Nanobody mutations against an Actinomycetota acylphosphatase

The target was an acylphosphatase from Actinomycetota: MSAVVRVHVLVSGHVQGVGYRWFVRGLADAAGLAGSARNLPDGRVEVELEGPADDVRAVVAALEGPRAPGAVTGVTREERPVQGGRGFTTG

The starting nanobody, numbered sequentially along its chain, was: QVQLQESGGGLVQAGSSLRLACAATGSTSGIKLMGWYRQAPGKQRGMVAIIFNGGGLLYADSVKGRFTISRDNAKNTVYLQMNSLKPEDTATYYCHATALKPDSDIGEYENYWGQGTQVTVSS

Predicted complex (target, then binder):
């Protein structure tokens, strides 16, 4: 059966104040994924994505591979419990 | 593995249109999204437009309303119609895809890039 997953992603680099969260929201919206993108005090962006595993994994790869707005220098990921939410928020 | 080949670039005057094409070959059944990025000299590569398997679209604000991404599934080809071109659209345009790694035991995805096609818009 197709699994729904939730992934917590920490994005390092010059990723705050450069439109990165709006890029992440755009990807998530286009892929139909739930989650969030939030600036952290340490300069990283925290991203959570929830949805079908294949779609989540493809979006996560797109976050780190292409030169998205800003300059990504690192991405870490961790699976989290599914929350069942809808929509995508930024903070 | 996926191979991407861009075409359609060139030198045009401001206000003109161009249509870029990106043909995907190889293990194309694993592609989840395709898109266009661009890079001007001395700048970082930036997203222009993305199209997902399911039809979802994303555009950079700077091109919204002027550029249109579309896909021909039968040919595994993605197009970028670029209207009302401006000198600031001058860049090398790269096709991009995210596709399932063929040998991944855990369903890993990876990024593939084309070689780029030059678009130059003169004032």
């Amino acid at each position: 059966m197709s699994a729904v997953v939730r992934v917590h992603v920490l994005v390092s680099g010059h990723v705050q104040g450069v439109g990165y969260r709006w890029f992440v929201r755009g990807l998530a919206d286009a892929a139909g994924l739930a989650g969030s993108a939030r600036n952290l005090p340490d300069g990283r962006v925290e991203v959570e994505l929830e949805g079908p595993a294949d779609d989540v994994r493809a979006v996560v790869a797109a976050l780190e591979g292409p030169r998205a707005p800003g300059a990504v220098t690192g991405v870490t990921r961790e699976e989290r419990p599914v929350q069942g939410g809808r929509g995508f928020t930024t903070g | 593995q996926v191979q991407l080949q861009e075409s359609g670039g060139g030198l045009v005057q401001a206000g003109s249109s161009l249509r870029l094409a990106c043909a995907a070959t190889g293990s194309t059944s694993g592609i989840k999204l395709m898109g266009w990025y661009r890079q001007a000299p001395g700048k970082q590569r930036g997203m222009v437009a993305i199209i997902f398997n399911g039809g979802g679209l994303l555009y950079a604000d700077s091109v919204k309303g002027r550029f249109t991404i579309s896909r021909d599934n039968a040919k595994n080809t993605v197009y970028l119609q670029m209207n009302s071109l401006k000198p600031e659209d001058t860049a090398t345009y790269y096709c991009h895809a995210t596709a399932l790694k063929p040998d991944s035991d855990i369903g890993e995805y990876e990024n593939y890039w084309g070689q780029g096609t030059q678009v130059t818009v003169s004032s």

All structures and changes in binding described here came from computer predictions, and none was measured.

The first candidate, T98R+Y109F, was a far poorer predicted binder than the start. Binder Thr98 and Tyr109, both in CDR3, had rested against target Ala58, with the tyrosine also covering target Asp54 and Arg57. The mutant could not be placed reliably. A long, charged arginine probably suited this snug site badly, though the lost tyrosine hydroxyl may also have mattered.

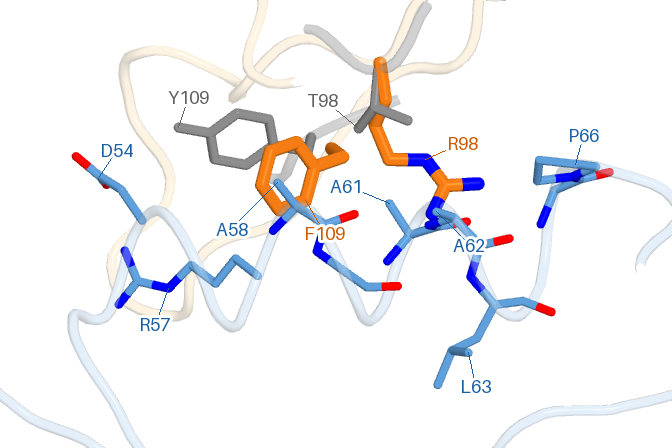
T98R+Y109F is laid onto the earlier pose near target Asp54, Arg57 and Ala58, with old side chains gray, new ones orange and target residues blue. Each close-up shows one of several predicted models, with close polar atoms joined by dashes; the text goes by what most predictions agree on, which may be fewer bonds.

With F52P+G107P, predicted affinity fell steeply. Binder Phe52 in CDR2 had covered a hydrophobic patch of target Leu27, Ala30, Ala31 and Val59, while CDR3 Gly107 only grazed target Arg57. No dependable complex emerged. Proline offers less surface than phenylalanine and restricts the backbone, so either loop may have suffered.

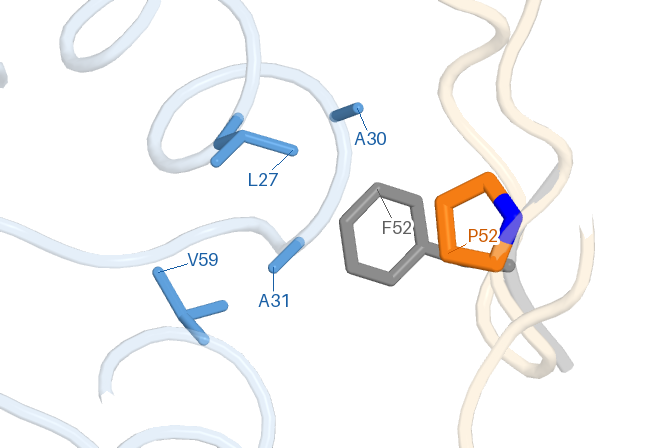
F52P is laid onto the earlier pose beside target Leu27, Ala30, Ala31 and Val59.

L58F+N111V also lowered predicted affinity sharply. Binder Leu58 in CDR2 had touched target Gly26 and Leu27, and CDR3 Asn111 had hydrogen-bonded to the backbone of target Ala61. Valine's side chain cannot make that bond, a plausible cost, but the new pose was too uncertain to interpret.

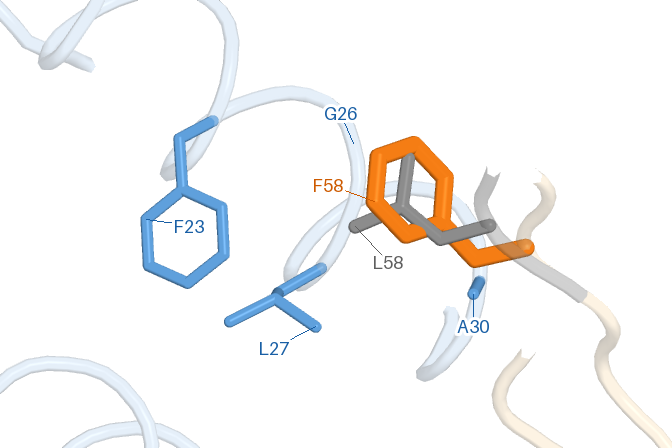
L58F is shown with target Phe23, Gly26, Leu27 and Ala30.

L58F+T98V raised predicted affinity greatly and replaced the start as the incumbent. Binder Phe58 kept the contacts with target Gly26 and Leu27 and reached Trp22 and Phe23 on the same helix. Binder Val98 retained target Ala58 and added Ala62. Elsewhere, binder Met47 gained target Trp22, and binder Ile106 lost a backbone hydrogen bond to target Arg57. An aromatic ring among aromatics and a nonpolar replacement for threonine beside alanines both made chemical sense, although neither was tested alone. The result also cast suspicion on N111V in the preceding candidate.

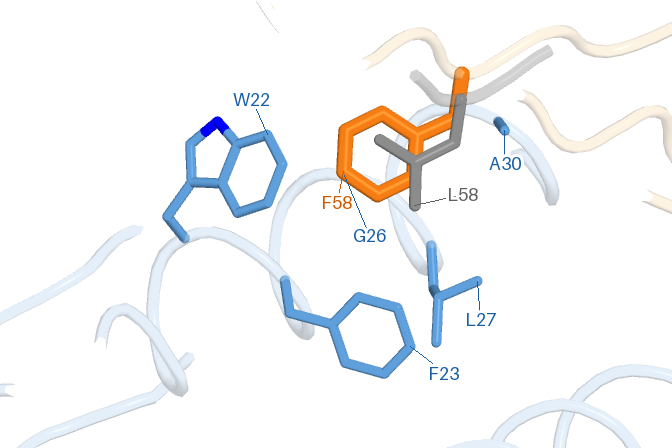
L58F is shown with target Trp22, Phe23, Gly26 and Leu27.

Against this incumbent, F58I+Y109I was a much poorer predicted binder. The binder's Phe58 had spanned target Trp22, Phe23, Gly26 and Leu27, and its Tyr109 had lain along target Arg57 and Ala58. With both rings gone, no convincing pose remained, suggesting that hydrophobicity without the flat shape was insufficient at one or both sites.

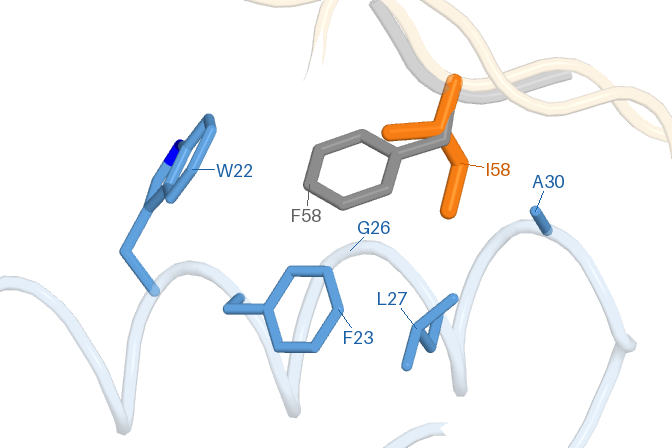
F58I is laid onto the earlier pose near target Trp22, Phe23, Gly26 and Leu27.

Predicted affinity dropped heavily with F58W+Y59V. Binder Trp58 kept only target Gly26 of the phenylalanine's partners, and neighboring Val59 lost the tyrosine's faint touch on target Trp22. Binder Met47 also left that tryptophan, though binder Ile50 gained target Leu27. The larger ring apparently could not settle where phenylalanine had.

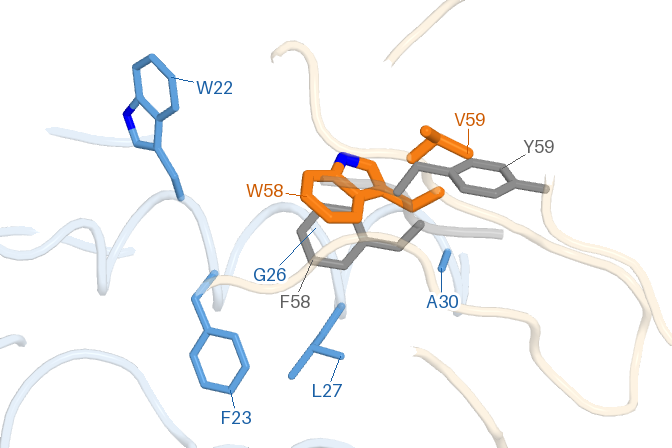
F58W+Y59V is shown with target Trp22, Phe23, Gly26 and Leu27.

K32E+I106Y gave a far poorer predicted binder. Binder Lys32 in CDR1 had formed salt bridges with target Asp54 and Asp55, whereas CDR3 Ile106 merely brushed target Arg57. The mutant's placement was uncertain. Repulsion between glutamate and the aspartates was a likely explanation, although the added tyrosine could not be cleared.

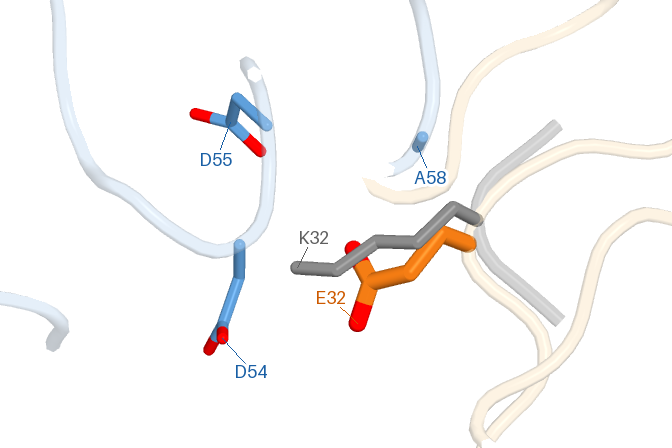
K32E is shown with target Asp54, Asp55 and Ala58.

F58Y+N111I brought a large fall in predicted affinity, and no trustworthy pose. It added a hydroxyl to the binder ring lying against target Trp22 and Phe23, and removed the binder amide that bonded to target Ala61. As with N111V, losing that hydrogen bond may have been costly, but the hydroxyl could also have fitted poorly.

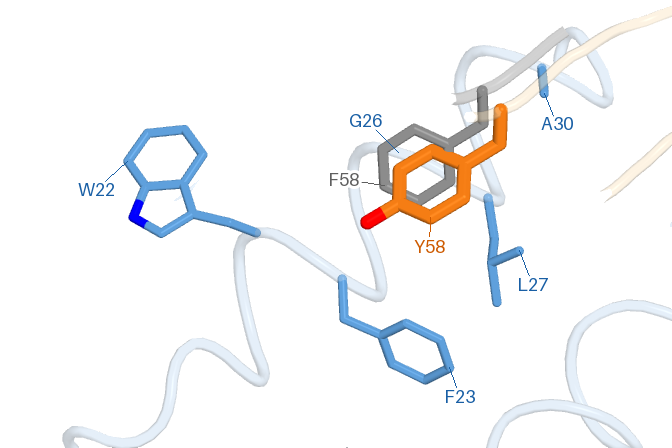
F58Y is shown with target Trp22, Phe23, Gly26 and Leu27.

G56K+Y109D was likewise a much poorer predicted binder. Binder Gly56 in CDR2 had scarcely reached target Ala30, while binder Tyr109 had covered target Arg57 and Ala58. New contacts could not be assigned. Aspartate might seem a partner for that arginine, but it gave up the ring's surface and may have been repelled by target Asp54.

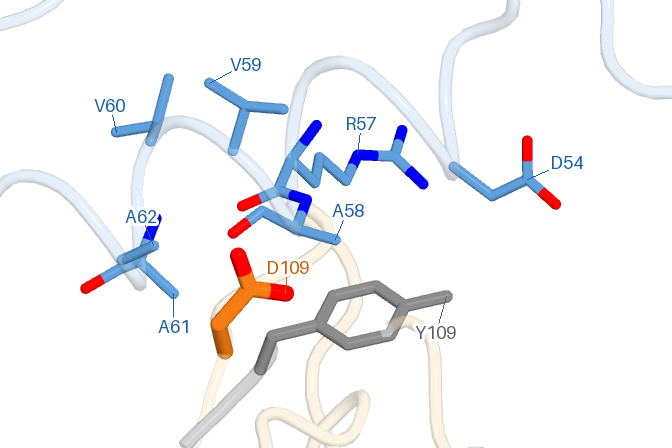
Y109D is laid onto the earlier pose near target Asp54, Arg57 and Ala58.

With L57T+S104D, predicted affinity fell clearly, though less steeply. Binder position 57 in CDR2 skimmed target Ala30 before and after, and CDR3 position 104 had no lasting contact in either form. Binder Phe58 lost target Leu27 as binder Ile50 gained it, so the cost may have come indirectly, through altered CDR2 packing.

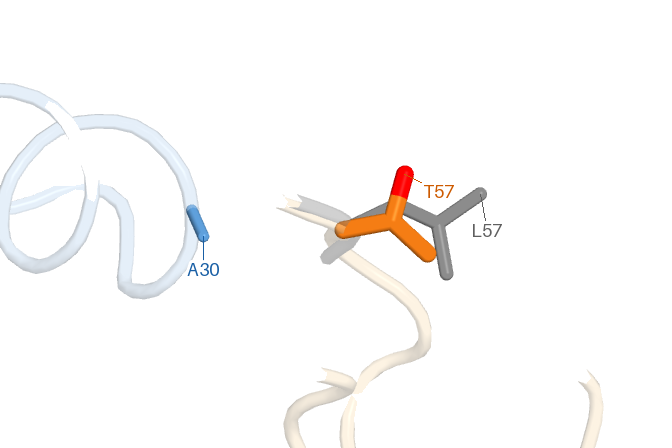
L57T is shown with target Ala30.

G56Y+V98W sent predicted affinity far down. Binder Val98 had fitted against target Ala58 and Ala62, and binder Gly56 had just reached target Ala30. The mutant found no reliable position. Tryptophan was probably too bulky for the valine's space, echoing the earlier arginine, though replacing the flexible glycine may have contributed.

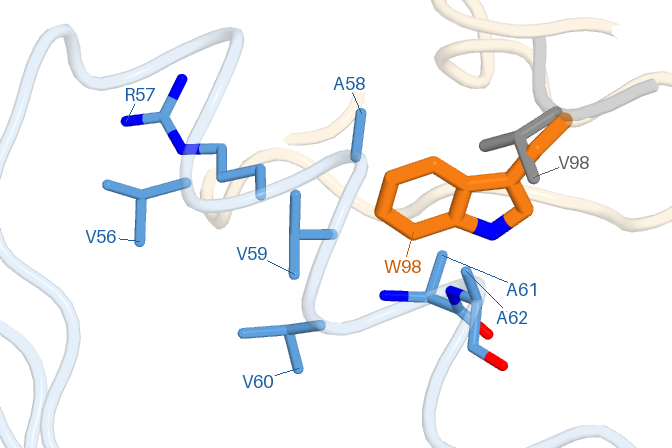
V98W is laid onto the earlier pose near target Ala58, Ala61 and Ala62.

A far poorer predicted binder also came from K32H+F52I, whose pose was unresolved. Histidine, shorter and mostly neutral, was unlikely to preserve binder Lys32's salt bridges to target Asp54 and Asp55. Isoleucine probably covered less of the target patch around Leu27 and Val59 than binder Phe52 had. Either loss might have sufficed.

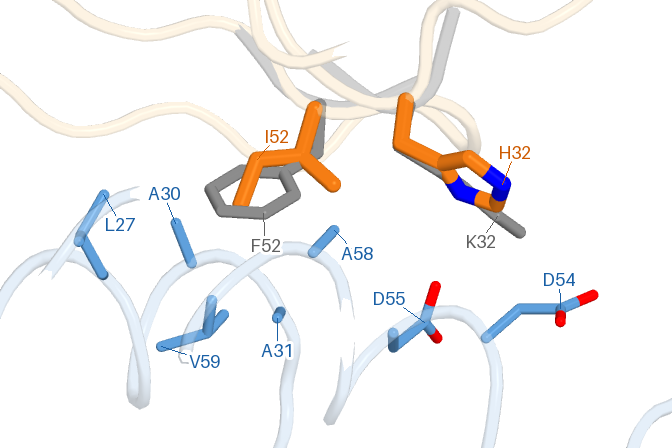
K32H+F52I is shown with target Leu27, Ala30, Ala31, Asp54, Asp55 and Val59.

With N53S+D103G, predicted affinity rose, and this candidate became the incumbent. Neither binder position, 53 in CDR2 or 103 in CDR3, held a persistent target contact before or after mutation. The contacts therefore did not explain the gain.

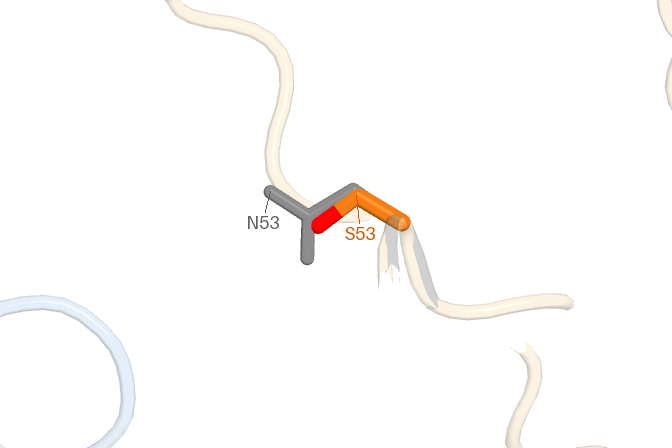
N53S is shown with no target residue near enough to draw.

L57M+Y109K was a much poorer predicted binder than the new incumbent. Binder Met57 grazed target Ala30 as leucine had, but binder Lys109 lost the tyrosine's hold on target Asp54, Arg57 and Ala58. Binder Lys32 also lost its salt bridge to target Asp55. New packing elsewhere, including binder Leu100 against target Asp54, did not compensate, again suggesting that the ring at 109 mattered.

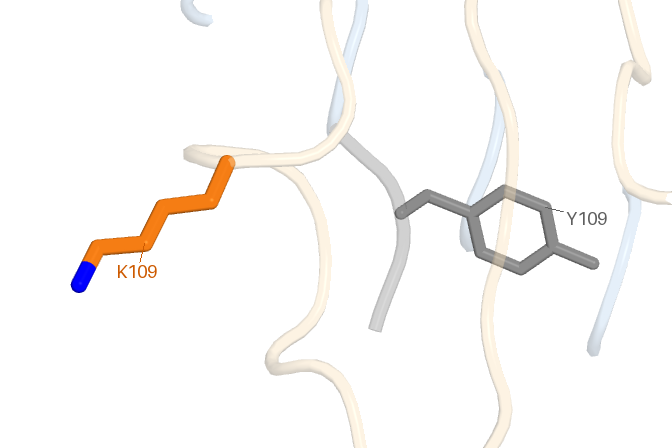
Y109K is shown with the old binder laid onto the new pose and no target residue near enough to draw.

Predicted affinity plunged with F52E+F58P, which yielded no credible complex. Both binder phenylalanines had pressed against the target helix bearing Leu27. Glutamate presumably put a charge against a nonpolar patch, while proline removed the ring that reached target Trp22 and Phe23 and may have distorted the backbone.

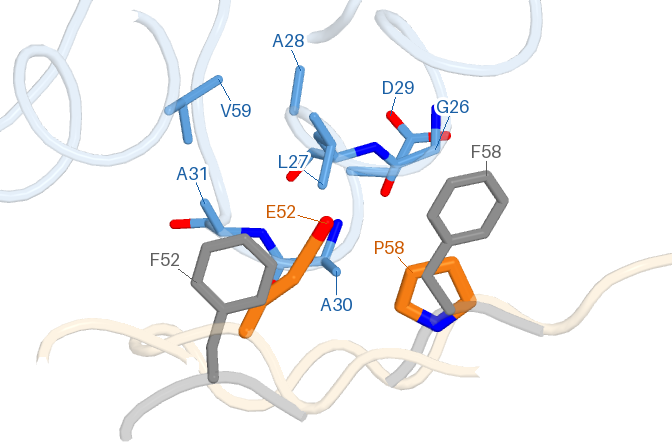
F52E+F58P is laid onto the earlier pose near target Gly26, Leu27, Ala30, Ala31 and Val59.

I50M+G107Y lowered predicted affinity greatly. Both binder positions had been marginal contacts, but now CDR2 Met50 leaned on target Leu27, and CDR3 Tyr107 met target Val7 and Arg57 and hydrogen-bonded to target Glu79. Meanwhile, target Asp54 lost its salt bridge with binder Lys32 and its packing with binder Tyr109, and binder Met47 left target Trp22. The new contacts seemed to come at the expense of more useful ones.

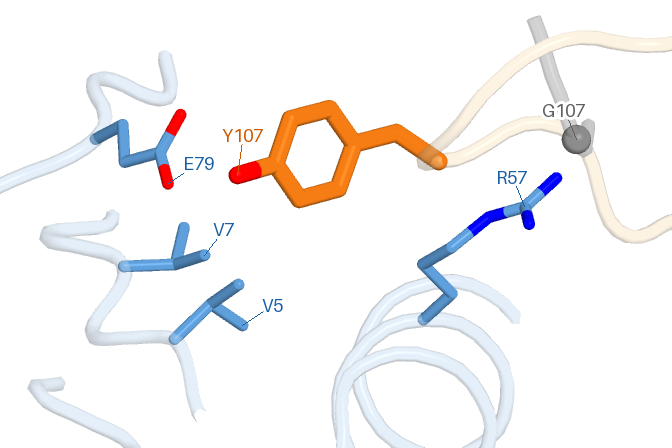
G107Y is shown near target Val7, Arg57 and Glu79, with the old binder laid onto the new pose.

G107K+N111M made a far poorer predicted binder. The pose shifted, and binder position 107 brushed target Arg77 instead of Arg57. Binder Met111 lay against target Gly65, without the asparagine's hydrogen bond to target Ala61. Despite some new packing elsewhere, binder Lys32 lost target Asp55 and Ala58. The hydrogen bond may have helped keep the binder aligned.

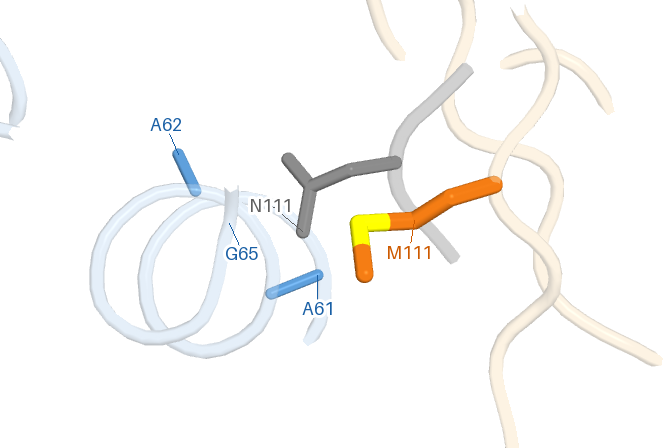
N111M is shown with target Ala61, Ala62 and Gly65.

With Y59W+V98L, predicted affinity fell sharply. The binder adopted a different pose, in which its Leu98 met target Phe23, Gly26 and Leu27 instead of the valine's partners, Ala58 and Ala62. Binder Trp59 lost the tyrosine's light touch on target Trp22. Even leucine may have been too large for the original site, though the tryptophan could also have driven the move.

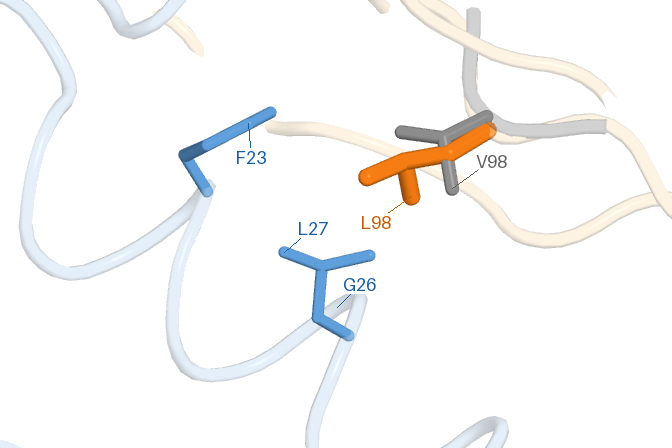
V98L is shown near target Phe23, Gly26 and Leu27, with the old binder laid onto the new pose.

The best design overall carried N53S+L58F+T98V+D103G. It was a far better predicted binder than the start, with an interface modelled at moderate confidence.

Its sequence was: QVQLQESGGGLVQAGSSLRLACAATGSTSGIKLMGWYRQAPGKQRGMVAIIFSGGGLFYADSVKGRFTISRDNAKNTVYLQMNSLKPEDTATYYCHAVALKPGSDIGEYENYWGQGTQVTVSS

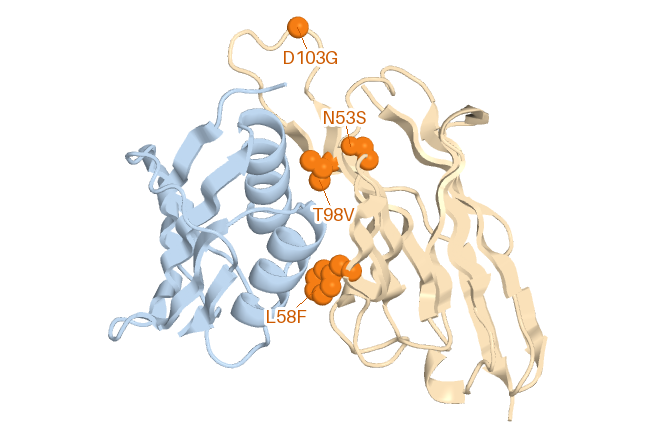
The whole final complex is shown with the target pale blue, the binder pale orange and side chains that differ from the start as orange spheres.

For this target, the predictions favored a binder that covered nonpolar helical surfaces with closely fitting side chains. That meant phenylalanine at binder position 52 over target Leu27, Ala30, Ala31 and Val59, phenylalanine at 58 reaching target Trp22 and Phe23, and a compact valine at 98 against target Ala58 and Ala62. They also favored keeping binder Lys32 opposite target Asp54 and Asp55, binder Tyr109 along target Asp54, Arg57 and Ala58, and binder Asn111 bonded to the backbone of target Ala61. In the binder's framework, Met47 added packing against target Trp22 and Phe23, as Trp113 did against target Arg67. Binder Ser53 and Gly103 were favored together, for no evident structural reason.

The predictions disfavored extra bulk at binder position 98, a larger ring at 58, loss of the rings at 52, 58 or 109, loss of the positive charge at 32, and nonpolar replacements at 111. New peripheral contacts were a poor trade when they displaced these interactions. Because every candidate carried paired mutations, each preference for a single position remained an inference.